Replacements in a minibinder against ribonuclease VapC

The binder covers a largely helical surface of the bacterial ribonuclease VapC, where nonpolar side chains lie among acidic ones and loops border the helices. It meets this surface with two helices of its own. All structures and binding outcomes here are computed, and none has been tested by experiment.

Target sequence: MTLVVDASVAIKWFVPEPRSDAAEDVLAATDDLLAPDLLLVEAANTLWKKVRRHELTVAEASEVLDALRMTRLEMRPTGPLLDRALELAAALDHPVYDCVYLALADASRARLVTDDGSFTRRVRRVPRRRGLPQIVTSSDFTR

Starting binder sequence: MEFQERADELLERFRRYYLRTKERLRDDPEAFAVFAARYDRQRAAMKRGFAVRQRVEERRRRARRSGRGRRRRR

Predicted structure:
């Protein structure tokens, strides 16, 4: 089985956040783990905000970004996903950034693991016969 | 539970992933060699990232004990 993981889950592996233990179970899963390389941009921005709030030093943020780049999470180029992501964004009336992850899950026949509840609810409202990937939160994954 | 114990558990689960992959690829040593080299880099990177998380958790713990989280206004 294959999982696509977004930044909301992956950052919790290396920075303490609420529900980090659920995110850790995703890291420990036997599934292959994928993400679009867009994840790294999102993570870098999140880490920069933590540096501004004095939660991390710049050196620490850089170490986390390196860990994300090199952990068992396999990166895929975002560019080839954009046509499908745009179609999904229009169909779901939802920002393209999240739909890149959904497009990768679609292309990989994978489940998407995200801790974004509003996106999860939006995708789950689409009838299953439309063939969209299954979407779960990290907490649903561990239950 | 202290995060160090959890980090050790995560690294052990990652080691079990290595062992399962070694068995799966026992008849394909070239594929295993590629995997093993990547695994070593990934394990090292995970350890470094976990070390950051430990430092941040310890810093937060000290700040809560000393009350240094108060705002600077007025």
């Amino acid at each position: 089985m294959t999982l696509v993981v977004d930044a909301s889950v992956a950052i919790k592996w290396f920075v303490p956040e609420p529900r980090s233990d659920a995110a850790e179970d995703v890291l420990a899963a036997t599934d292959d783990l994928l993400a679009p390389d867009l994840l790294l941009v999102e993570a870098a921005n999140t880490l920069w905000k933590k540096v501004r709030r004095h939660e991390l030093t710049v050196a620490e943020a850089s170490e986390v970004l390196d860990a994300l780049r090199m952990t068992r999470l396999e990166m895929r180029p975002t560019g080839p996903l954009l046509d499908r992501a745009l179609e999904l964004a229009a169909a779901l009336d939802h920002p393209v950034y999240d739909c890149v992850y959904l497009a990768l899950a679609d292309a990989s026949r994978a489940r998407l693991v995200t801790d974004d509840g509003s996106f999860t609810r939006r995708v789950r409202r689409v009838p299953r016969r439309r063939g969209l990937p299954q979407i779960v939160t990290s907490s649903d994954f561990t239950r | 539970m202290e995060f160090q114990e959890r980090a050790d558990e995560l690294l052990e689960r990652f080691r079990r992933y290595y062992l399962r992959t070694k068995e799966r690829l026992r008849d394909d040593p070239e594929a295993f060699a590629v995997f093993a080299a990547r695994y070593d880099r990934q394990r090292a990177a995970m350890k470094r990232g976990f070390a950051v998380r430990q430092r941040v958790e310890e810093r937060r713990r000290r700040a809560r004990r000393s009350g240094r989280g108060r705002r600077r206004r007025r």

At the outset, the binder's first helix runs past target Glu24, Ala28 and Arg72. Its second reaches from target Met70 across Phe14 and Pro16 to Glu55, Glu60 and Glu63. Each step alters the parent sequence, meaning the best design so far.

Were the binder to take on p.Phe32Leu+p.Arg60Glu, the predicted result would be better binding. Binder position 32 stays off the target with either residue. Binder Arg60 gives up a salt bridge to target Glu55, and the glutamate only grazes target Pro16, while binder Arg53 gains a hydrogen bond to the backbone of target Trp13. The lost bridge appears dispensable, though neither replacement can be credited alone. Both are carried forward.

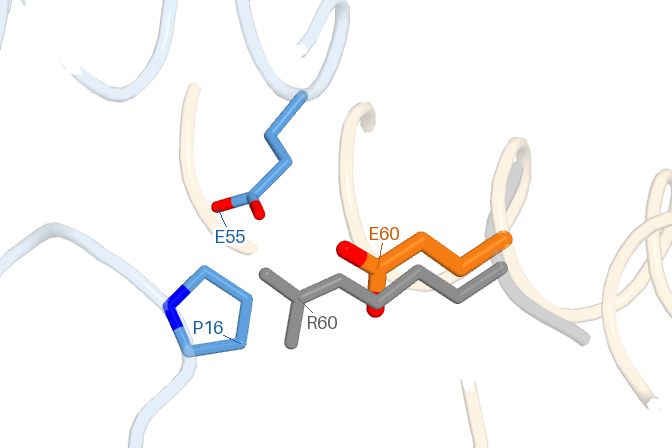
Binder p.Arg60Glu near target Pro16 and Glu55, with the old side chain gray, the new one orange and target residues blue. Only one of the repeated predictions is pictured each time, with dashes for its possible hydrogen bonds; only those that persist from model to model count as bonds in the text.

When p.Phe3Ile+p.Arg53His is introduced, predicted binding declines sharply, and the parent sequence stays. The variant cannot be placed reliably on the target. Binder Phe3 only brushes the surface, but Arg53 hydrogen-bonds to the backbone of target Lys12 and Trp13, lies against Phe14, Val15 and Pro16, and pairs with Glu24. Histidine is shorter and mostly uncharged, so losing the arginine is the likelier cause.

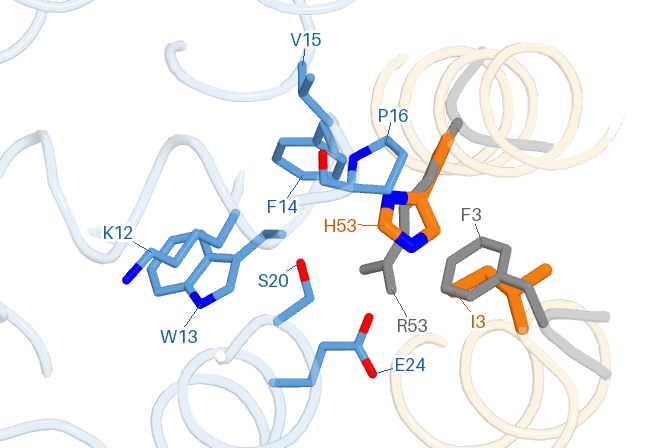
Binder p.Arg53His and p.Phe3Ile, with target Lys12 through Pro16 and Glu24.

When you put p.Phe3Tyr+p.Arg6Ala+p.Gly49Asn into the binder, expected affinity falls steeply, and all three are dropped. Again no dependable binding position emerges. Alanine cannot keep the salt bridge from binder Arg6 to target Glu24, and asparagine adds bulk where binder Gly49 sits close to target Phe14 and Ala67. Either could be responsible, and the tyrosine cannot be excluded.

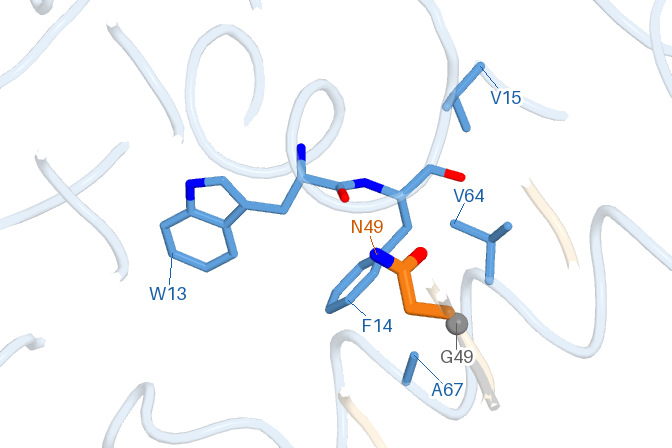
Binder p.Gly49Asn laid onto the earlier design's pose, near target Phe14, Val64 and Ala67.

With p.Tyr17Gln, predicted affinity improves over the parent sequence, and the replacement is kept. In the first helix, the tyrosine rests against target Thr30 and Arg72 and hydrogen-bonds to Asp32. Glutamine instead hydrogen-bonds to Arg72, which suits its polar amide. Binder Leu10 also reaches target Ala28, while Arg53 loses its bond to target Trp13. The gain belongs to this replacement, but may reflect a small resettling of the helix as much as the new bond.

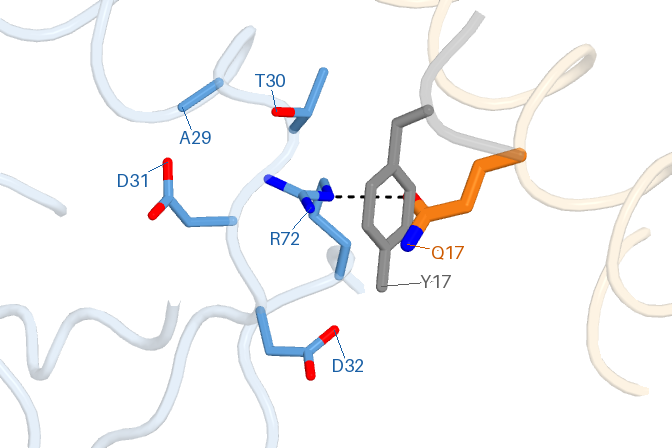
Binder p.Tyr17Gln beside target Thr30, Asp32 and Arg72.

Adding p.Glu9His+p.Phe14Leu+p.Glu60Leu would bring a predicted loss of binding, so the parent sequence stands. Binder Leu14 touches target Arg72, as the phenylalanine does, and adds Ala28. Neither His9 nor Leu60 engages the target. Elsewhere, binder Arg48 loses its salt bridge to target Asp66 and binder Phe50 leaves target Leu27, which may outweigh the added contact.

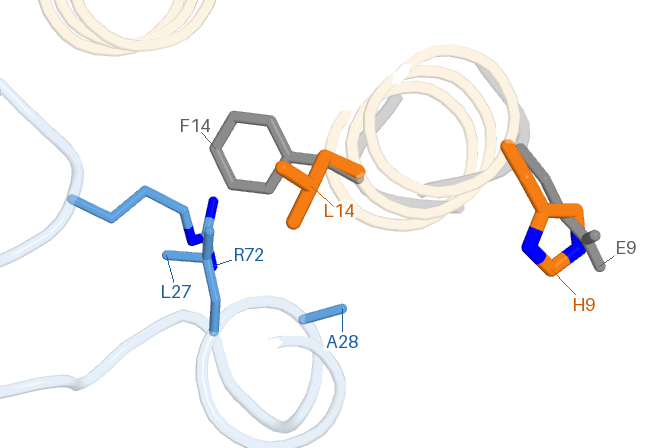
Binder p.Phe14Leu and p.Glu9His, with the old binder laid onto the new pose and target Leu27, Ala28 and Arg72 drawn.

When p.Arg6Lys enters the parent sequence, modelled binding declines, and arginine is retained. Lysine still lies against target Glu24 and forms the salt bridge, and binder Arg41 even gains contact with target Met70. The contacts do not explain the loss. Arginine's broader charged group may fit this acidic site better, since positive charge alone does not match it.

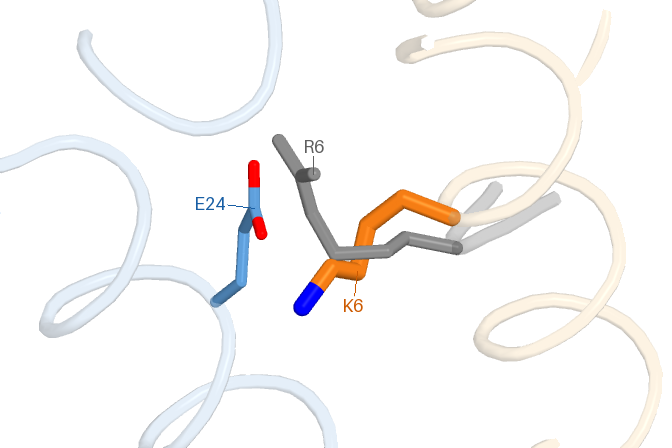
Binder p.Arg6Lys beside target Glu24.

Put p.Gly49Ala+p.Glu60Arg into the binder and computed affinity falls a long way, so neither is kept. Binder Ala49 presses against target Phe14, and the restored Arg60 hydrogen-bonds to the backbone of target Glu55. The binder shifts, and its first helix trades contacts with target Leu27, Ala28 and Arg72 for others at Asp25, Ala29 and Thr30. Together with the asparagine result, this suggests little room at binder position 49, although neither replacement there is tested alone.

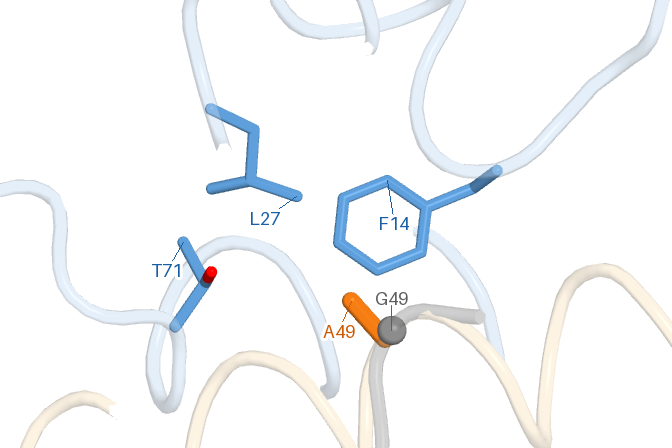
Binder p.Gly49Ala, with the old binder laid onto the new pose, near target Phe14, Leu27 and Thr71.

For p.Glu57Arg+p.Arg59Phe+p.Glu60Asn, predicted affinity is greatly diminished, and the parent sequence remains. Binder Arg59 supplies a salt bridge to target Glu60 and a hydrogen bond to the backbone of Glu55, neither of which a phenylalanine side chain can make. Binder Arg57 has a weaker hold on target Pro16 than the glutamate, and Asn60 makes no lasting contact. This end of the second helix probably loses much of its grip.

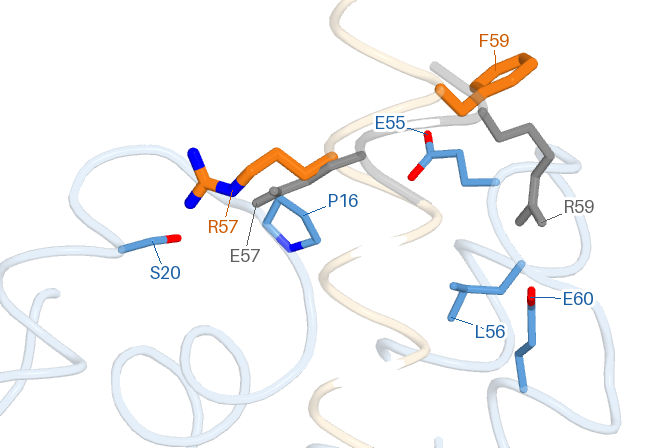
Binder p.Arg59Phe and p.Glu57Arg, with target Pro16, Glu55 and Glu60.

Were the binder to adopt p.Arg13Gln+p.Ala45Thr+p.Arg59Lys, binding would be expected to weaken, and the set is discarded. Binder Gln13 preserves contact with target Ala28, and Thr45 touches target Asp66 as well as Met70. However, binder Arg48 loses its bridge to Asp66, and Lys59 merely skims target Glu55, with no bridge to Glu60. The missing charge pairs offer a plausible explanation.

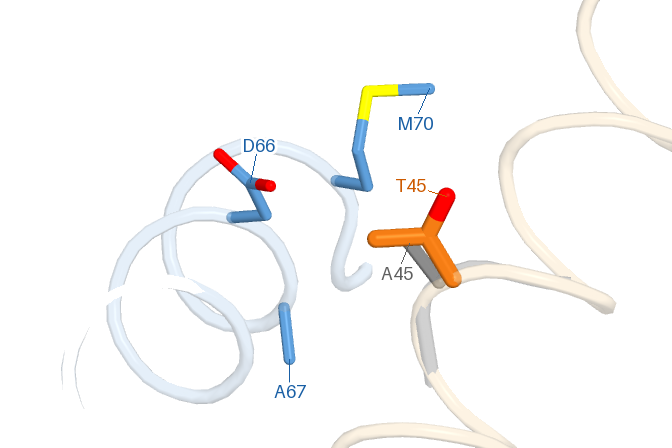
Binder p.Ala45Thr near target Asp66, Ala67 and Met70.

When p.Tyr39His+p.Arg41Glu+p.Glu57Asp is introduced, predicted binding drops, leaving the parent sequence unchanged. Binder position 39 remains out of contact, Glu41 sits more fully against target Met70 than the arginine, and the shorter Asp57 still meets target Pro16. These contacts give no clear reason for the decline.

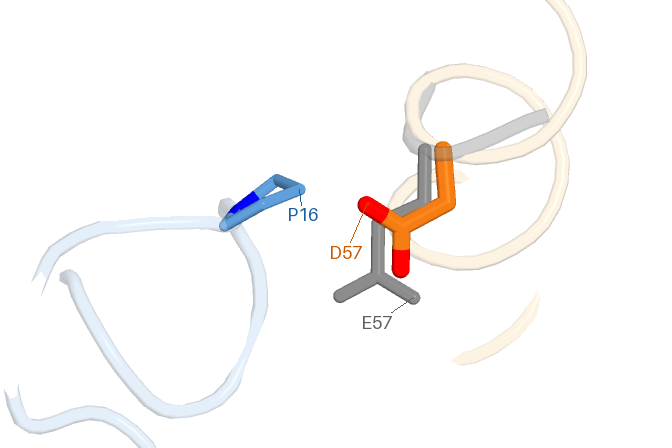
Binder p.Glu57Asp beside target Pro16.

When you make p.Gln17Tyr+p.Arg41Glu+p.Val56Leu, modelled affinity rises, and all three join the parent sequence. Binder Val56 touches target Pro16, whereas the longer leucine also reaches target Val15 and Leu56, a nonpolar patch suited to it. Binder Glu41 again meets target Met70, and Tyr17 rests on target Arg72 in place of the hydrogen bond. Binder Arg53 loses target Pro16, and Arg59 its backbone bond to target Glu55. Leucine is the likeliest contributor, since Glu41 also appears in a weaker variant and tyrosine earlier trails glutamine, but this is an inference.

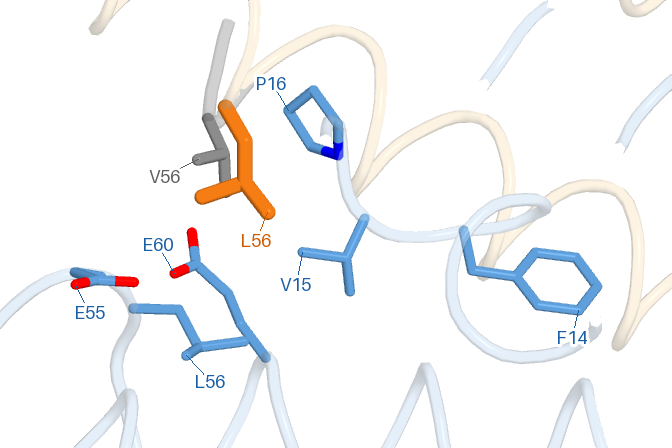
Binder p.Val56Leu among target Val15, Pro16 and Leu56.

With p.Arg6His+p.Met46Val+p.Leu56Ile, expected affinity is much reduced, and nothing is carried forward. Binder His6 offers target Glu24 a hydrogen bond in place of a salt bridge. Binder Val46 touches target Leu27 instead of Thr71, and Gln42 loses its bond to the backbone of target Met70. Binder Ile56, branched close to its backbone, no longer reaches target Val15. With several regions altered, the cost cannot be assigned to one.

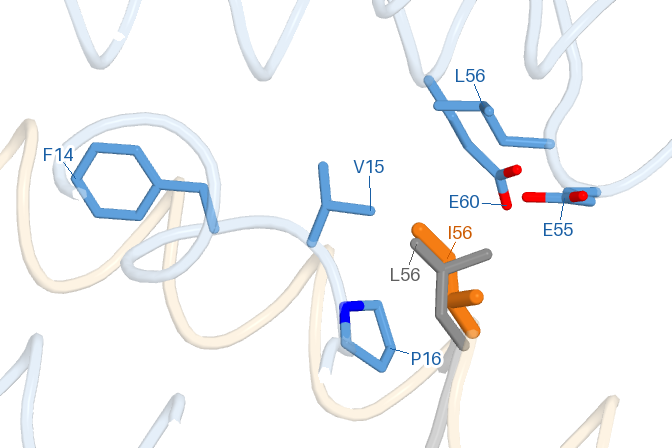
Binder p.Leu56Ile near target Val15, Pro16 and Leu56.

Taking on p.Gln42Ile+p.Phe50Met+p.Leu56Ile would cause a large predicted loss of binding, so the parent sequence holds. Binder Ile42 touches target Thr71 and Arg72 but lacks glutamine's amide for bonding to the Met70 backbone. Binder Met50 hardly reaches target Phe14, where the aromatic ring covers both Phe14 and Leu27. Binder Ile56 keeps only target Pro16. Poorer nonpolar coverage and the missing hydrogen bond probably act together.

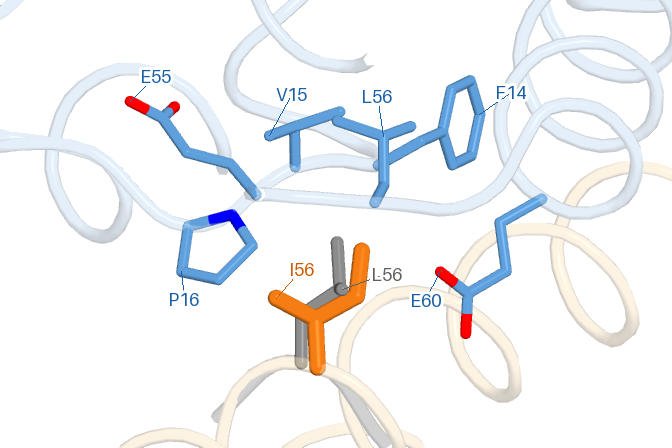
Binder p.Leu56Ile with target Phe14, Val15, Pro16 and Leu56.

Once p.Phe3Ala+p.Phe14Val is introduced, computed binding declines, and both phenylalanines stay. Binder Ala3 loses the faint contact with target Trp13 and Glu24. Binder Val14 meets target Leu27 and Ala28 but leaves Arg72, whose flat charged group suits an aromatic neighbor. Binder Arg6, Leu10 and Arg13 also lose contacts at target Glu24 and Ala28, suggesting a less favorable seating of the first helix despite new salt bridges elsewhere.

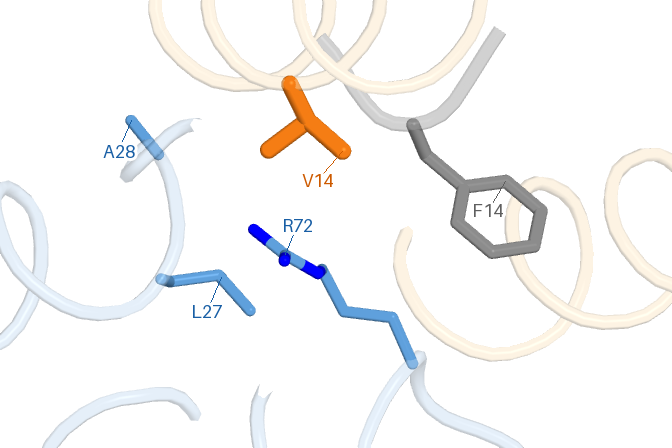
Binder p.Phe14Val near target Leu27, Ala28 and Arg72.

When you put p.Met1Arg+p.Ala45Gly+p.Arg55Lys into the binder, predicted affinity rises, and this becomes the parent sequence. Binder position 1 stays clear of the target. Binder Lys55 gives up arginine's bridges to target Glu60 and Glu63, but Arg48 now pairs with Glu63. Binder Gly45 only brushes target Ala67 and Met70, while Met46 gains contact with Met70 and Gln42 bonds to the backbone of target Thr71. Removing the methyl group may let the helix settle closer, though its effect is not isolated.

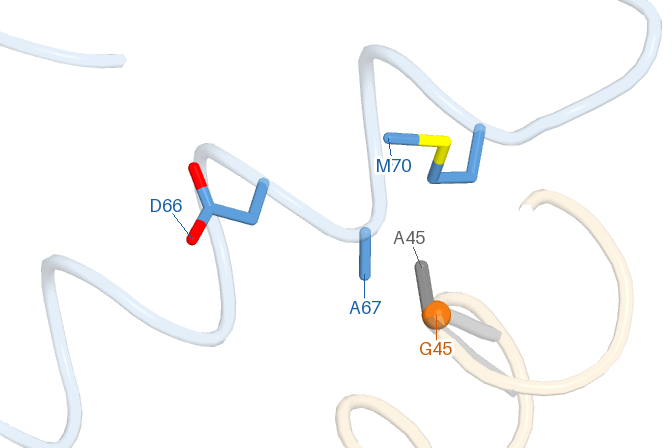
Binder p.Ala45Gly near target Asp66, Ala67 and Met70.

For p.Arg15Phe+p.Val34Ala, predicted affinity is about level with the parent sequence, which is kept. Neither binder position engages the target before or after, consistent with the lack of a clear effect.

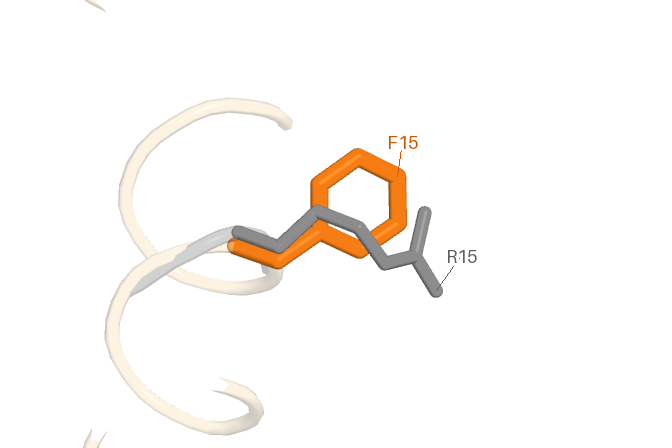
Binder p.Arg15Phe, with no target residue close enough to be drawn.

Were the binder to receive p.Arg6Asn+p.Arg59His, the expected result would be weaker binding, and both are rejected. Binder Arg6 bridges to target Asp21 and Glu24, whereas asparagine keeps only contact and a hydrogen bond with Glu24. Binder His59 loses the bridge to target Glu60. These shorter, largely neutral residues seem poorly matched to the acidic sites.

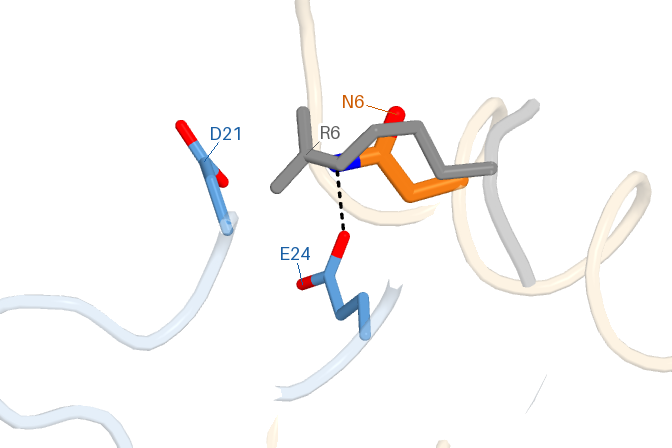
Binder p.Arg6Asn beside target Asp21 and Glu24.

The best design overall is the one produced by p.Met1Arg+p.Ala45Gly+p.Arg55Lys, which also carries Leu32, Glu41, Leu56 and Glu60 from earlier steps. Its interface is modelled with confidence, and it is predicted to bind far better than the starting design.

Final binder sequence: REFQERADELLERFRRYYLRTKERLRDDPEALAVFAARYDEQRAGMKRGFAVRQKLEERERRARRSGRGRRRRR

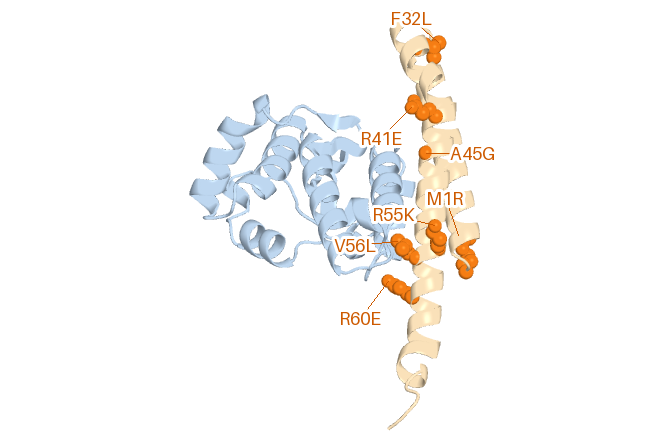
The whole final complex, with the target pale blue, the binder pale orange and side chains that differ from the start as orange spheres.

Against this target, the predictions favor arginine at binder position 6 for target Asp21 and Glu24, at 53 for Glu24 and the Lys12 backbone, and at 59 for Glu60, with binder Arg48 serving Glu63. They favor nonpolar coverage from binder Leu10 by target Leu27 and Ala28, Phe14 against target Arg72, Phe50 against target Phe14, and Leu56 against target Val15 and Pro16. Around target Met70 and Thr71, they favor the amide of binder Gln42, the flexible Met46 and a glycine at 45. Binder position 17 accommodates glutamine or tyrosine, depending on its company.

The predictions argue against replacing those arginines, even with lysine at 6 or 59, adding bulk at binder Gly49, shrinking the interface phenylalanines, or using isoleucine at 56. Only the replacements p.Arg6Lys and p.Tyr17Gln are tested singly, so the other preferences rest on combined replacements and their modelled contacts.